Client: My target is a barstar (barnase inhibitor) domain-containing protein from Propionibacteriales: MSQLDLLLAGELTPGVYRWPAAPPTVKAKAVVDQEGWHFVDLDTTTVVDKAGLLDAVAKNLGFPAYLGRSFDAFADLLAEVRDEHGVVLWWQGWAGLAELNPQATELALAEFATRAADREQGVLAVVVAGPGPVLDVPTWE

My starting binder is this nanobody: EVQLVESGGGLVQAGGSLRLSCVASGITIKGHILAWYRQPPGNERDWVATIGYRKTYYADSVKGRFTVSRDNAKNTLYLQMNSLEPEDTATYYCWDSKYQIWGQGTLVTVSS

The two are predicted to dock like this:
Amino acid sequence: MSQLDLLLAGELTPGVYRWPAAPPTVKAKAVVDQEGWHFVDLDTTTVVDKAGLLDAVAKNLGFPAYLGRSFDAFADLLAEVRDEHGVVLWWQGWAGLAELNPQATELALAEFATRAADREQGVLAVVVAGPGPVLDVPTWE
Amino acid sequence: EVQLVESGGGLVQAGGSLRLSCVASGITIKGHILAWYRQPPGNERDWVATIGYRKTYYADSVKGRFTVSRDNAKNTLYLQMNSLEPEDTATYYCWDSKYQIWGQGTLVTVSS
Repeated sequence: MSQLDLLLAGELTPGVYRWPAAPPTVKAKAVVDQEGWHFVDLDTTTVVDKAGLLDAVAKNLGFPAYLGRSFDAFADLLAEVRDEHGVVLWWQGWAGLAELNPQATELALAEFATRAADREQGVLAVVVAGPGPVLDVPTWE
Repeated sequence: EVQLVESGGGLVQAGGSLRLSCVASGITIKGHILAWYRQPPGNERDWVATIGYRKTYYADSVKGRFTVSRDNAKNTLYLQMNSLEPEDTATYYCWDSKYQIWGQGTLVTVSS
């Protein structure tokens, strides 16, 4: 039973987690979908800065890119993301952005942690999937 | 099967109104972020409006004229379009963020 399975079963606290040995995104999505949670695929493989990161989240959620161009607007977008079971935000392709723009990465992680901690906005967990630089977040496996 | 089906498009004179519907089947849309996009002839698909959990959002070009809403009991998303202009001519699509699915589209033609 993976830590993703434990999260979906309500046996892990929602938060921001690193998973260097994460399975392929398609498999993770299938597991999350099967449990009725909302899977948000945040792929930053080609993203180099804060604006691109915020655009990727906004577009995935059905907003124009420029609505999410500040971290204040980003928090507002995250407040719209809600599901009766919970949301898994799957952050893949993060390592390049973290190396090129560590400050933008750290600010995004802080914003994700803030949203995940605010249970009034519903359950949100963020999984930082795949290998990369050291992050100050709990690690799965 | 999971589907979104748009309806309500047609030919209308400038200044007129139409209401588009997007009926979901195979899923429940309650609480989802849902959006309307449109594709004008020969152009790319443009964002029109989004209904989130807390509030609604509109493109500048339609703000004040279009209203997005949902009826959870009917599992339906709506777009009320008023004061239509020829520039609003497009195929209108609905989108569900959770399932990442599009409807088939409904054509709106606004004559001058």

How does it sit?

Consultant: Every structure and outcome here is a prediction, with no affinity measurement behind it. Numbering is sequential along each chain, not by an antibody scheme.

The binder's CDR2 gathers Y53, R54 and Y57 around target E80. Binder I33, W47, T50 and W95 cover a largely nonpolar patch formed by target L61, G62, F63, P64 and L67. In CDR3, K98 reaches target G36, H38 and D83, while Q100 hydrogen-bonds to the backbone of target N60.

Client: What about Y53E, K55Q and Y57R in CDR2? Both tyrosines hydrogen-bond to target E80, which K55 only grazes, and Y57 also lies against target F63.

Consultant: Predicted affinity decreases sharply, and no reliable binding arrangement emerges. A negative charge beside E80 and the loss of a ring against F63 are plausible causes, but their effects can't be separated.

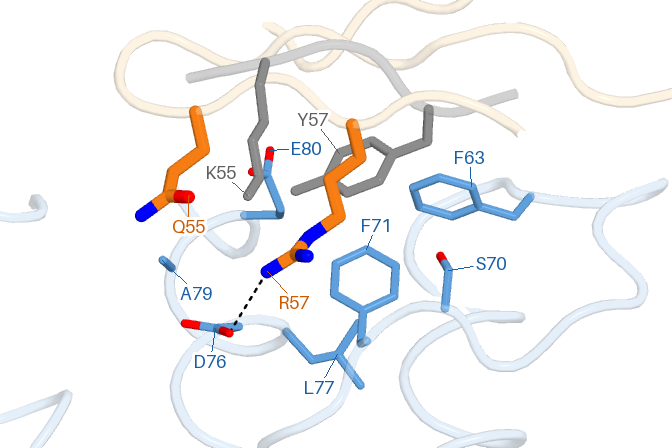
Y57R and K55Q near target F63, D76 and E80, with old side chains gray, new ones orange and target residues blue. In every panel, a dashed line is a polar contact in that particular model; the description keeps to bonds found in a majority of the models.

Client: And K98R alone? The lysine hydrogen-bonds to the target's G36 backbone, rests against H38 and forms a salt bridge with D83.

Consultant: Predicted affinity decreases. Arginine keeps H38 and D83 but loses the G36 bond, and binder Y53 sits less snugly against target E80. Lysine's compact charged tip probably fits better.

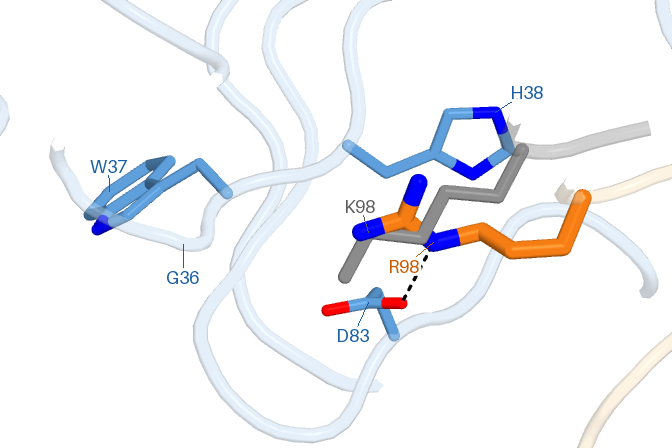
K98R beside target G36, H38 and D83.

Client: Suppose I combine I33V, G52S and Q100L. I33 touches target L61, F63, E80 and V81, G52 skims E80, and Q100 bonds to the N60 backbone.

Consultant: That mutant's predicted affinity decreases. S52 gains a hydrogen bond to E80, but V33 retains only L61, and leucine cannot make the N60 bond. The lost coverage and polar contact may outweigh the gain.

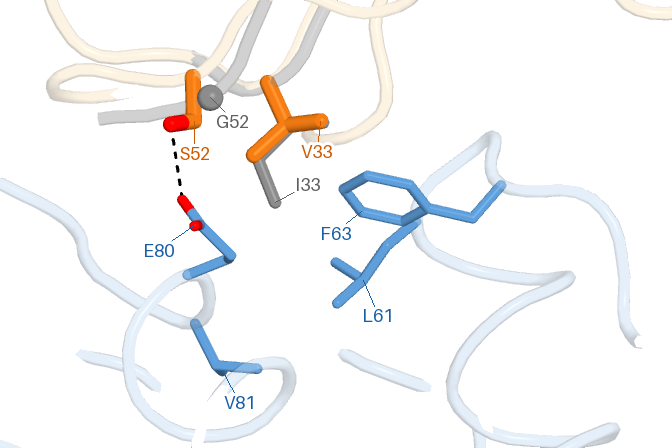
I33V and G52S with target L61, F63, E80 and V81.

Client: How about Y53R, S97N and K98R? Y53 leans on target E80 and R82, S97 on L61, and K98 holds G36, H38 and D83.

Consultant: There is a large decrease in predicted affinity. All three new side chains make hydrogen bonds, yet binder R54 loses its salt bridge with target E80 and its bond to the D76 backbone, and binder Y57 stops resting against E80. The new bonds may come at the expense of better ones.

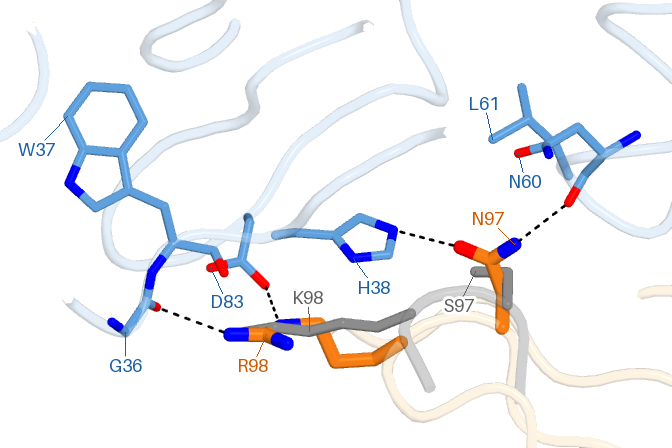
K98R and S97N among target G36, H38, N60, L61 and D83.

Client: What does T28S do? That CDR1 threonine has no lasting contact with the target.

Consultant: Predicted affinity is essentially unchanged. Serine makes no lasting contact either, which probably explains it. The starting design remains the current lead.

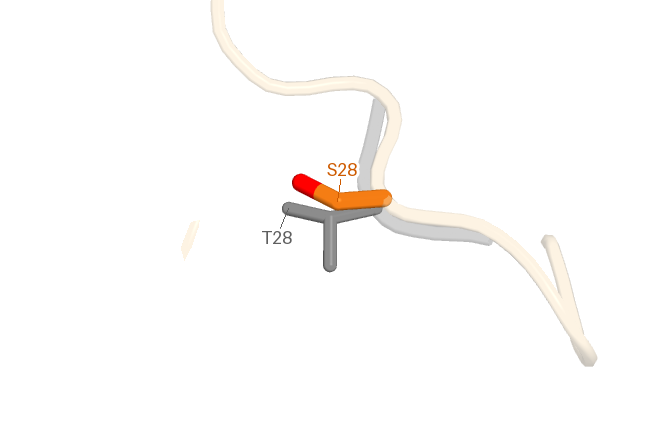
T28S, with no target residue near enough to be drawn.

Client: Consider Y57F, K98R and Y99R. Y57 touches target F63 and bonds to E80, K98 bonds to G36 and pairs with D83, and Y99 has no regular partner.

Consultant: Together they decrease predicted affinity. F57 adds contact with target L67 but lacks the hydroxyl for E80. R98 trades the target's G36 backbone for that of R82, and R99 stays unengaged. Since K98R is unfavorable alone, the cost of the other two is uncertain.

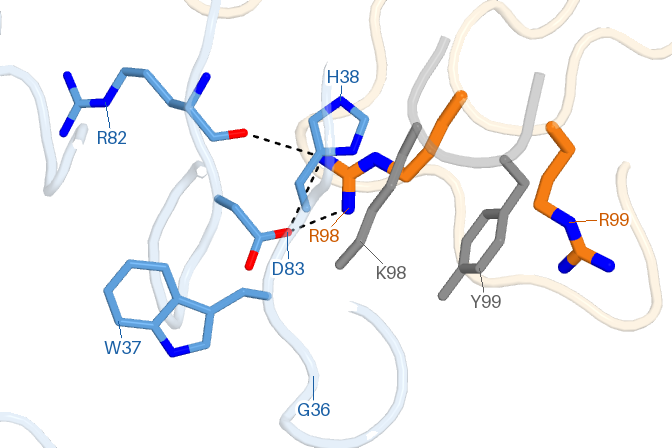
K98R and Y99R with target G36, H38, R82 and D83.

Client: What of T28S, G31H and Y53N? T28 has no partner, G31 just brushes target R82, and Y53 lies against E80 and R82, bonding to E80 through its own backbone.

Consultant: Predicted affinity increases, and this mutant becomes the current lead. H31 spreads across the target's R82, D83 and E84 loop. N53 keeps the backbone bond and adds one from its side chain to the E80 backbone, although binder R54 loses its E80 salt bridge and D76 bond. T28S is neutral alone, so the gain probably comes from position 31, 53 or both.

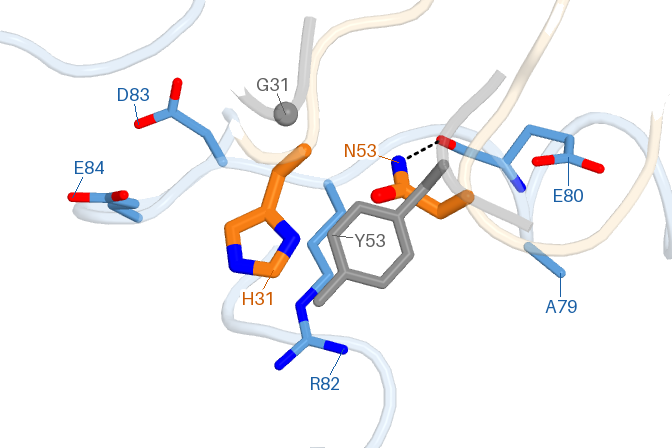
Y53N and G31H beside target E80, R82, D83 and E84.

Client: From that lead, what happens with R54G? The arginine touches target A79 and E80, and its backbone bonds to E80.

Consultant: Predicted affinity decreases. Glycine holds no stable contact, binder K55 loses its backbone bond to E80, and binder H31 leaves target R82. Glycine's flexibility may loosen the turn that cradles E80.

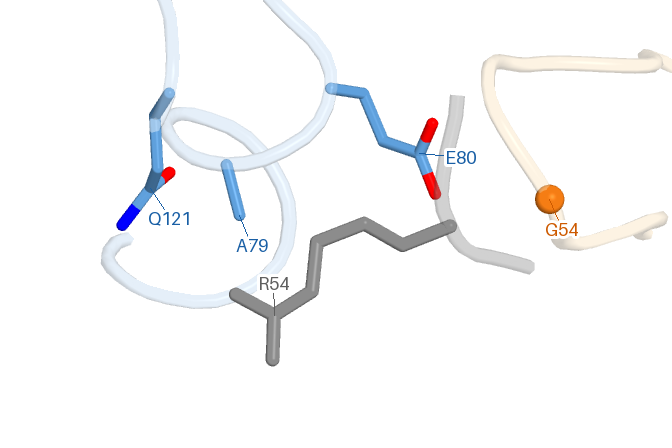
R54G near target A79 and E80.

Client: How does K98R behave in the current lead? K98 still engages target G36, H38 and D83.

Consultant: Here too, predicted affinity decreases. Arginine keeps the salt bridge but bonds to the backbone of target W37 instead of G36. Binder Y37 and Q100 also lose bonds to the target backbone at G62 and N60, suggesting that the bulkier tip shifts the neighboring interface.

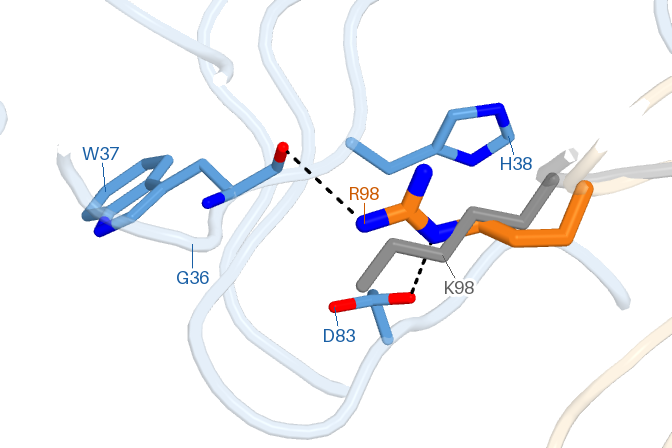
K98R with target G36, W37, H38 and D83.

Client: And K98P, replacing that same lysine?

Consultant: It decreases predicted affinity. Proline touches only target H38, having neither the charge for D83 nor a donor for G36. Binder R54 gains salt bridges with target D76 and E80, apparently too little compensation.

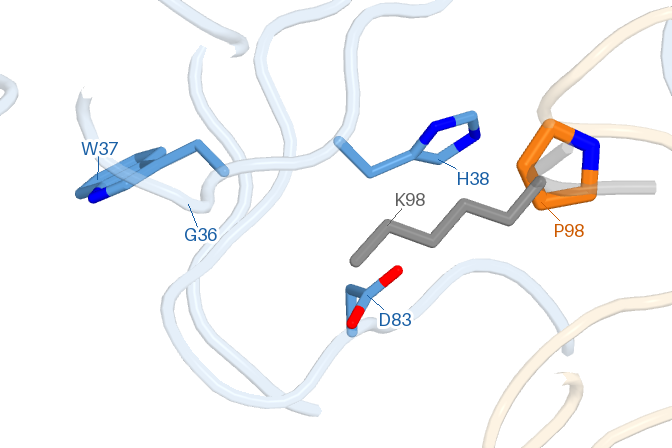
K98P near target G36, H38 and D83.

Client: Take G52N, R54K and Y57I together. G52 skims target E80, R54 contacts A79 and E80, and Y57 spans F63 and E80.

Consultant: Predicted affinity decreases greatly, and the binder has no trustworthy placement from which to read contacts. Crowding at position 52 or losing the tyrosine's ring and hydroxyl could disrupt the fit around E80, but no one mutation can be blamed.

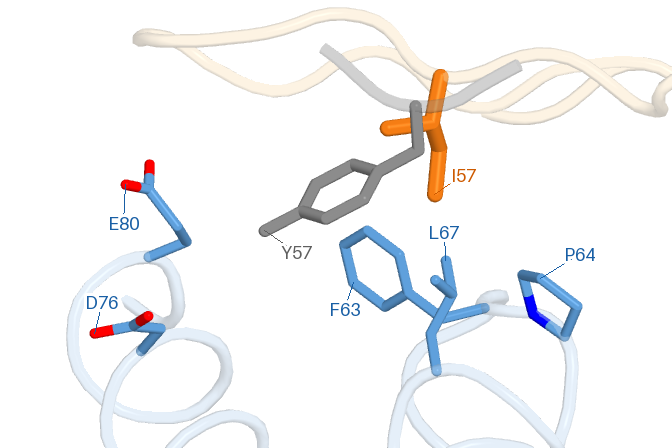
Y57I with target F63, P64, L67 and E80.

Client: What about K55T? In the current lead, K55 forms a salt bridge with target D76, and its backbone bonds to E80.

Consultant: Predicted affinity holds about level, so the lead keeps lysine. Threonine gives up the salt bridge but preserves the backbone bond, which suggests that this charge pair contributes little.

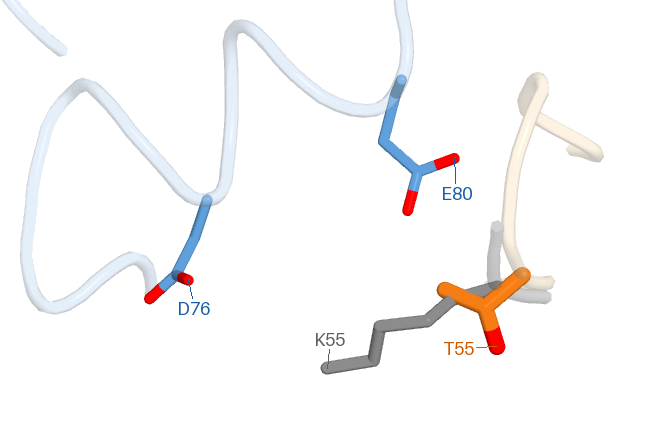
K55T beside target D76 and E80.

Client: And W95H in CDR3? The tryptophan lies over target L61 and G62.

Consultant: Little changes in predicted affinity, and the mutation isn't carried forward. Histidine makes no persistent contact, and binder Y37 and Q100 lose their hydrogen bonds, while binder S97 gains one to the L61 backbone. The contacts don't readily explain this tolerance.

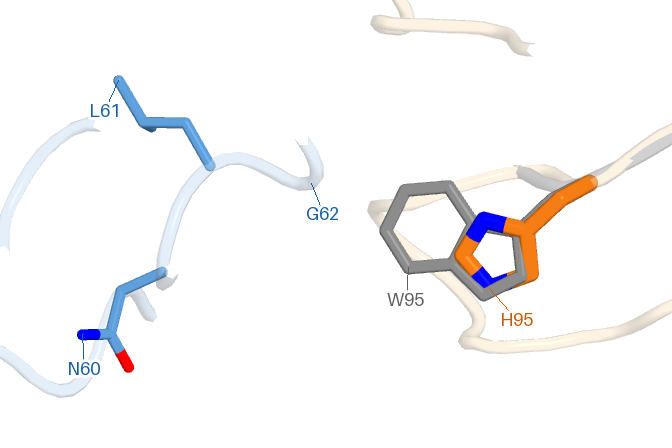
W95H near target N60, L61 and G62.

Client: What does G52A do, given that the glycine hardly reaches target E80?

Consultant: Predicted affinity stays about the same, and glycine remains. Alanine's methyl meets E80, but binder Y57 no longer rests against that residue and binder H31 slips off target E84. It looks like an even exchange.

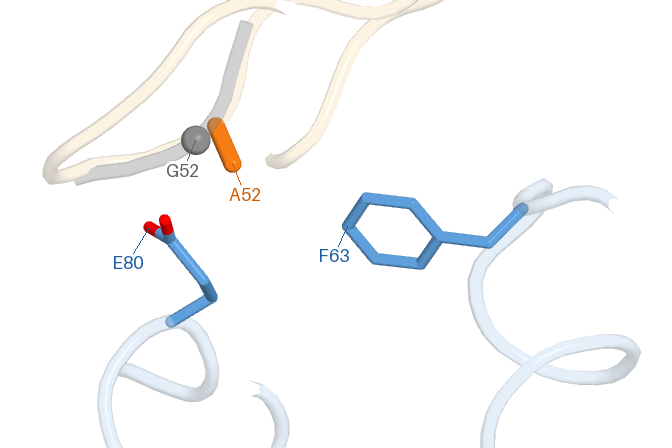
G52A with target F63 and E80.

Client: How about H31Y? The histidine lies along target R82, D83 and E84.

Consultant: Predicted affinity increases, making this mutant the current lead. Tyrosine touches the same residues, so new partners don't account for the gain. Its larger ring may cover the loop more fully.

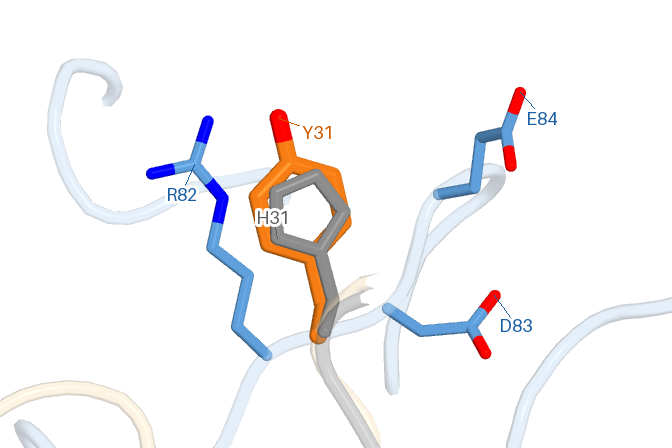
H31Y against target R82, D83 and E84.

Client: Suppose that lead takes S28N, K30G and N53F. S28 and K30 graze target E84, while N53 bonds to E80 through both backbone and side chain.

Consultant: The combination decreases predicted affinity. N28 and G30 have no settled contacts. F53 lies against target E80 and R82 but cannot make the side-chain bond, and binder Y31 loses R82 and D83. Either the added ring or a more flexible CDR1 might displace Y31.

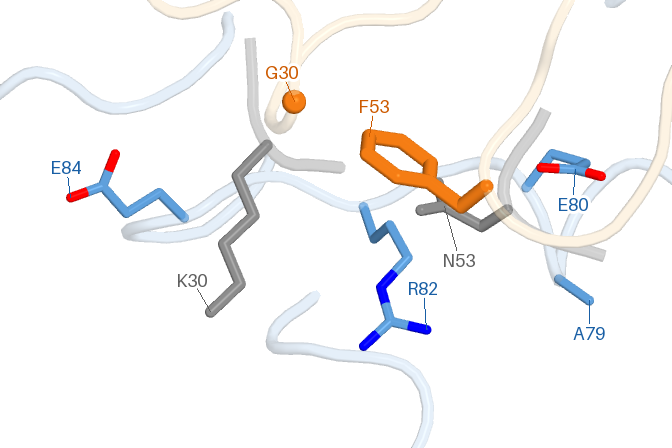
N53F and K30G near target E80, R82 and E84.

Client: And K98Q? The lysine still bonds to target G36, rests on H38 and pairs with D83.

Consultant: With glutamine, predicted affinity decreases. Only the H38 contact survives, and binder Q100 loses its bond to target N60. A shorter, neutral side chain apparently cannot link G36 and D83.

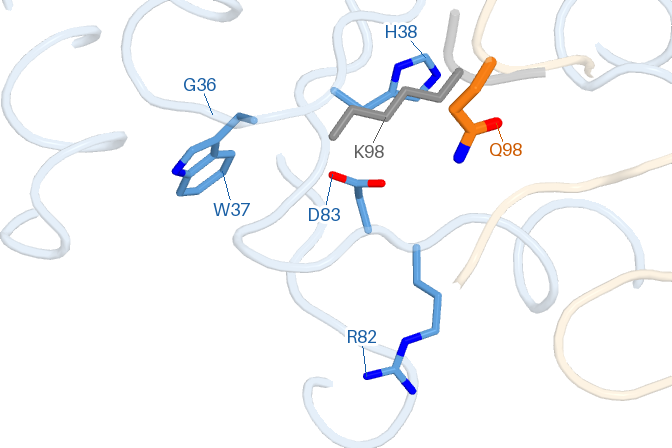
K98Q beside target G36, H38 and D83.

Client: Which design comes out best overall?

Consultant: The current lead, carrying T28S, G31Y and Y53N relative to the start: EVQLVESGGGLVQAGGSLRLSCVASGISIKYHILAWYRQPPGNERDWVATIGNRKTYYADSVKGRFTVSRDNAKNTLYLQMNSLEPEDTATYYCWDSKYQIWGQGTLVTVSS

Its predicted affinity shows a large increase over the starting design, and its interface is modelled with confidence.

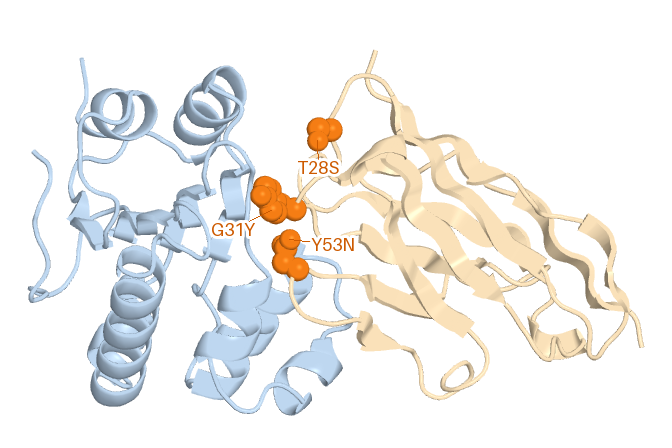
The whole final complex, with the target pale blue, the binder pale orange and side chains that differ from the start as orange spheres.

Client: So what does this target want from a binder?

Consultant: The predictions favor an aromatic ring at binder position 31, tyrosine over histidine, lying along the target's R82 to E84 loop. At binder position 98 they favor lysine, which links target G36, H38 and D83. Positive charge alone seems insufficient there, since arginine falls short, as do glutamine and proline.

Around target E80, they favor a CDR2 that offers backbone hydrogen bonds from positions 53 to 55, with asparagine at 53, arginine at 54 and tyrosine at 57. The best design also keeps hydrophobic I33 and W47 over the target's L61 to L67 patch, and polar Q100 at target N60. Support for N53, Y57, I33 and Q100 comes from combined mutations, and for W47 from contacts alone.

The binder tolerates T28S, G52A, K55T and W95H individually. Avoid replacing K98, putting glycine at 54, or changing several CDR2 residues around E80 at once, and don't assume that added hydrogen bonds mean higher predicted affinity.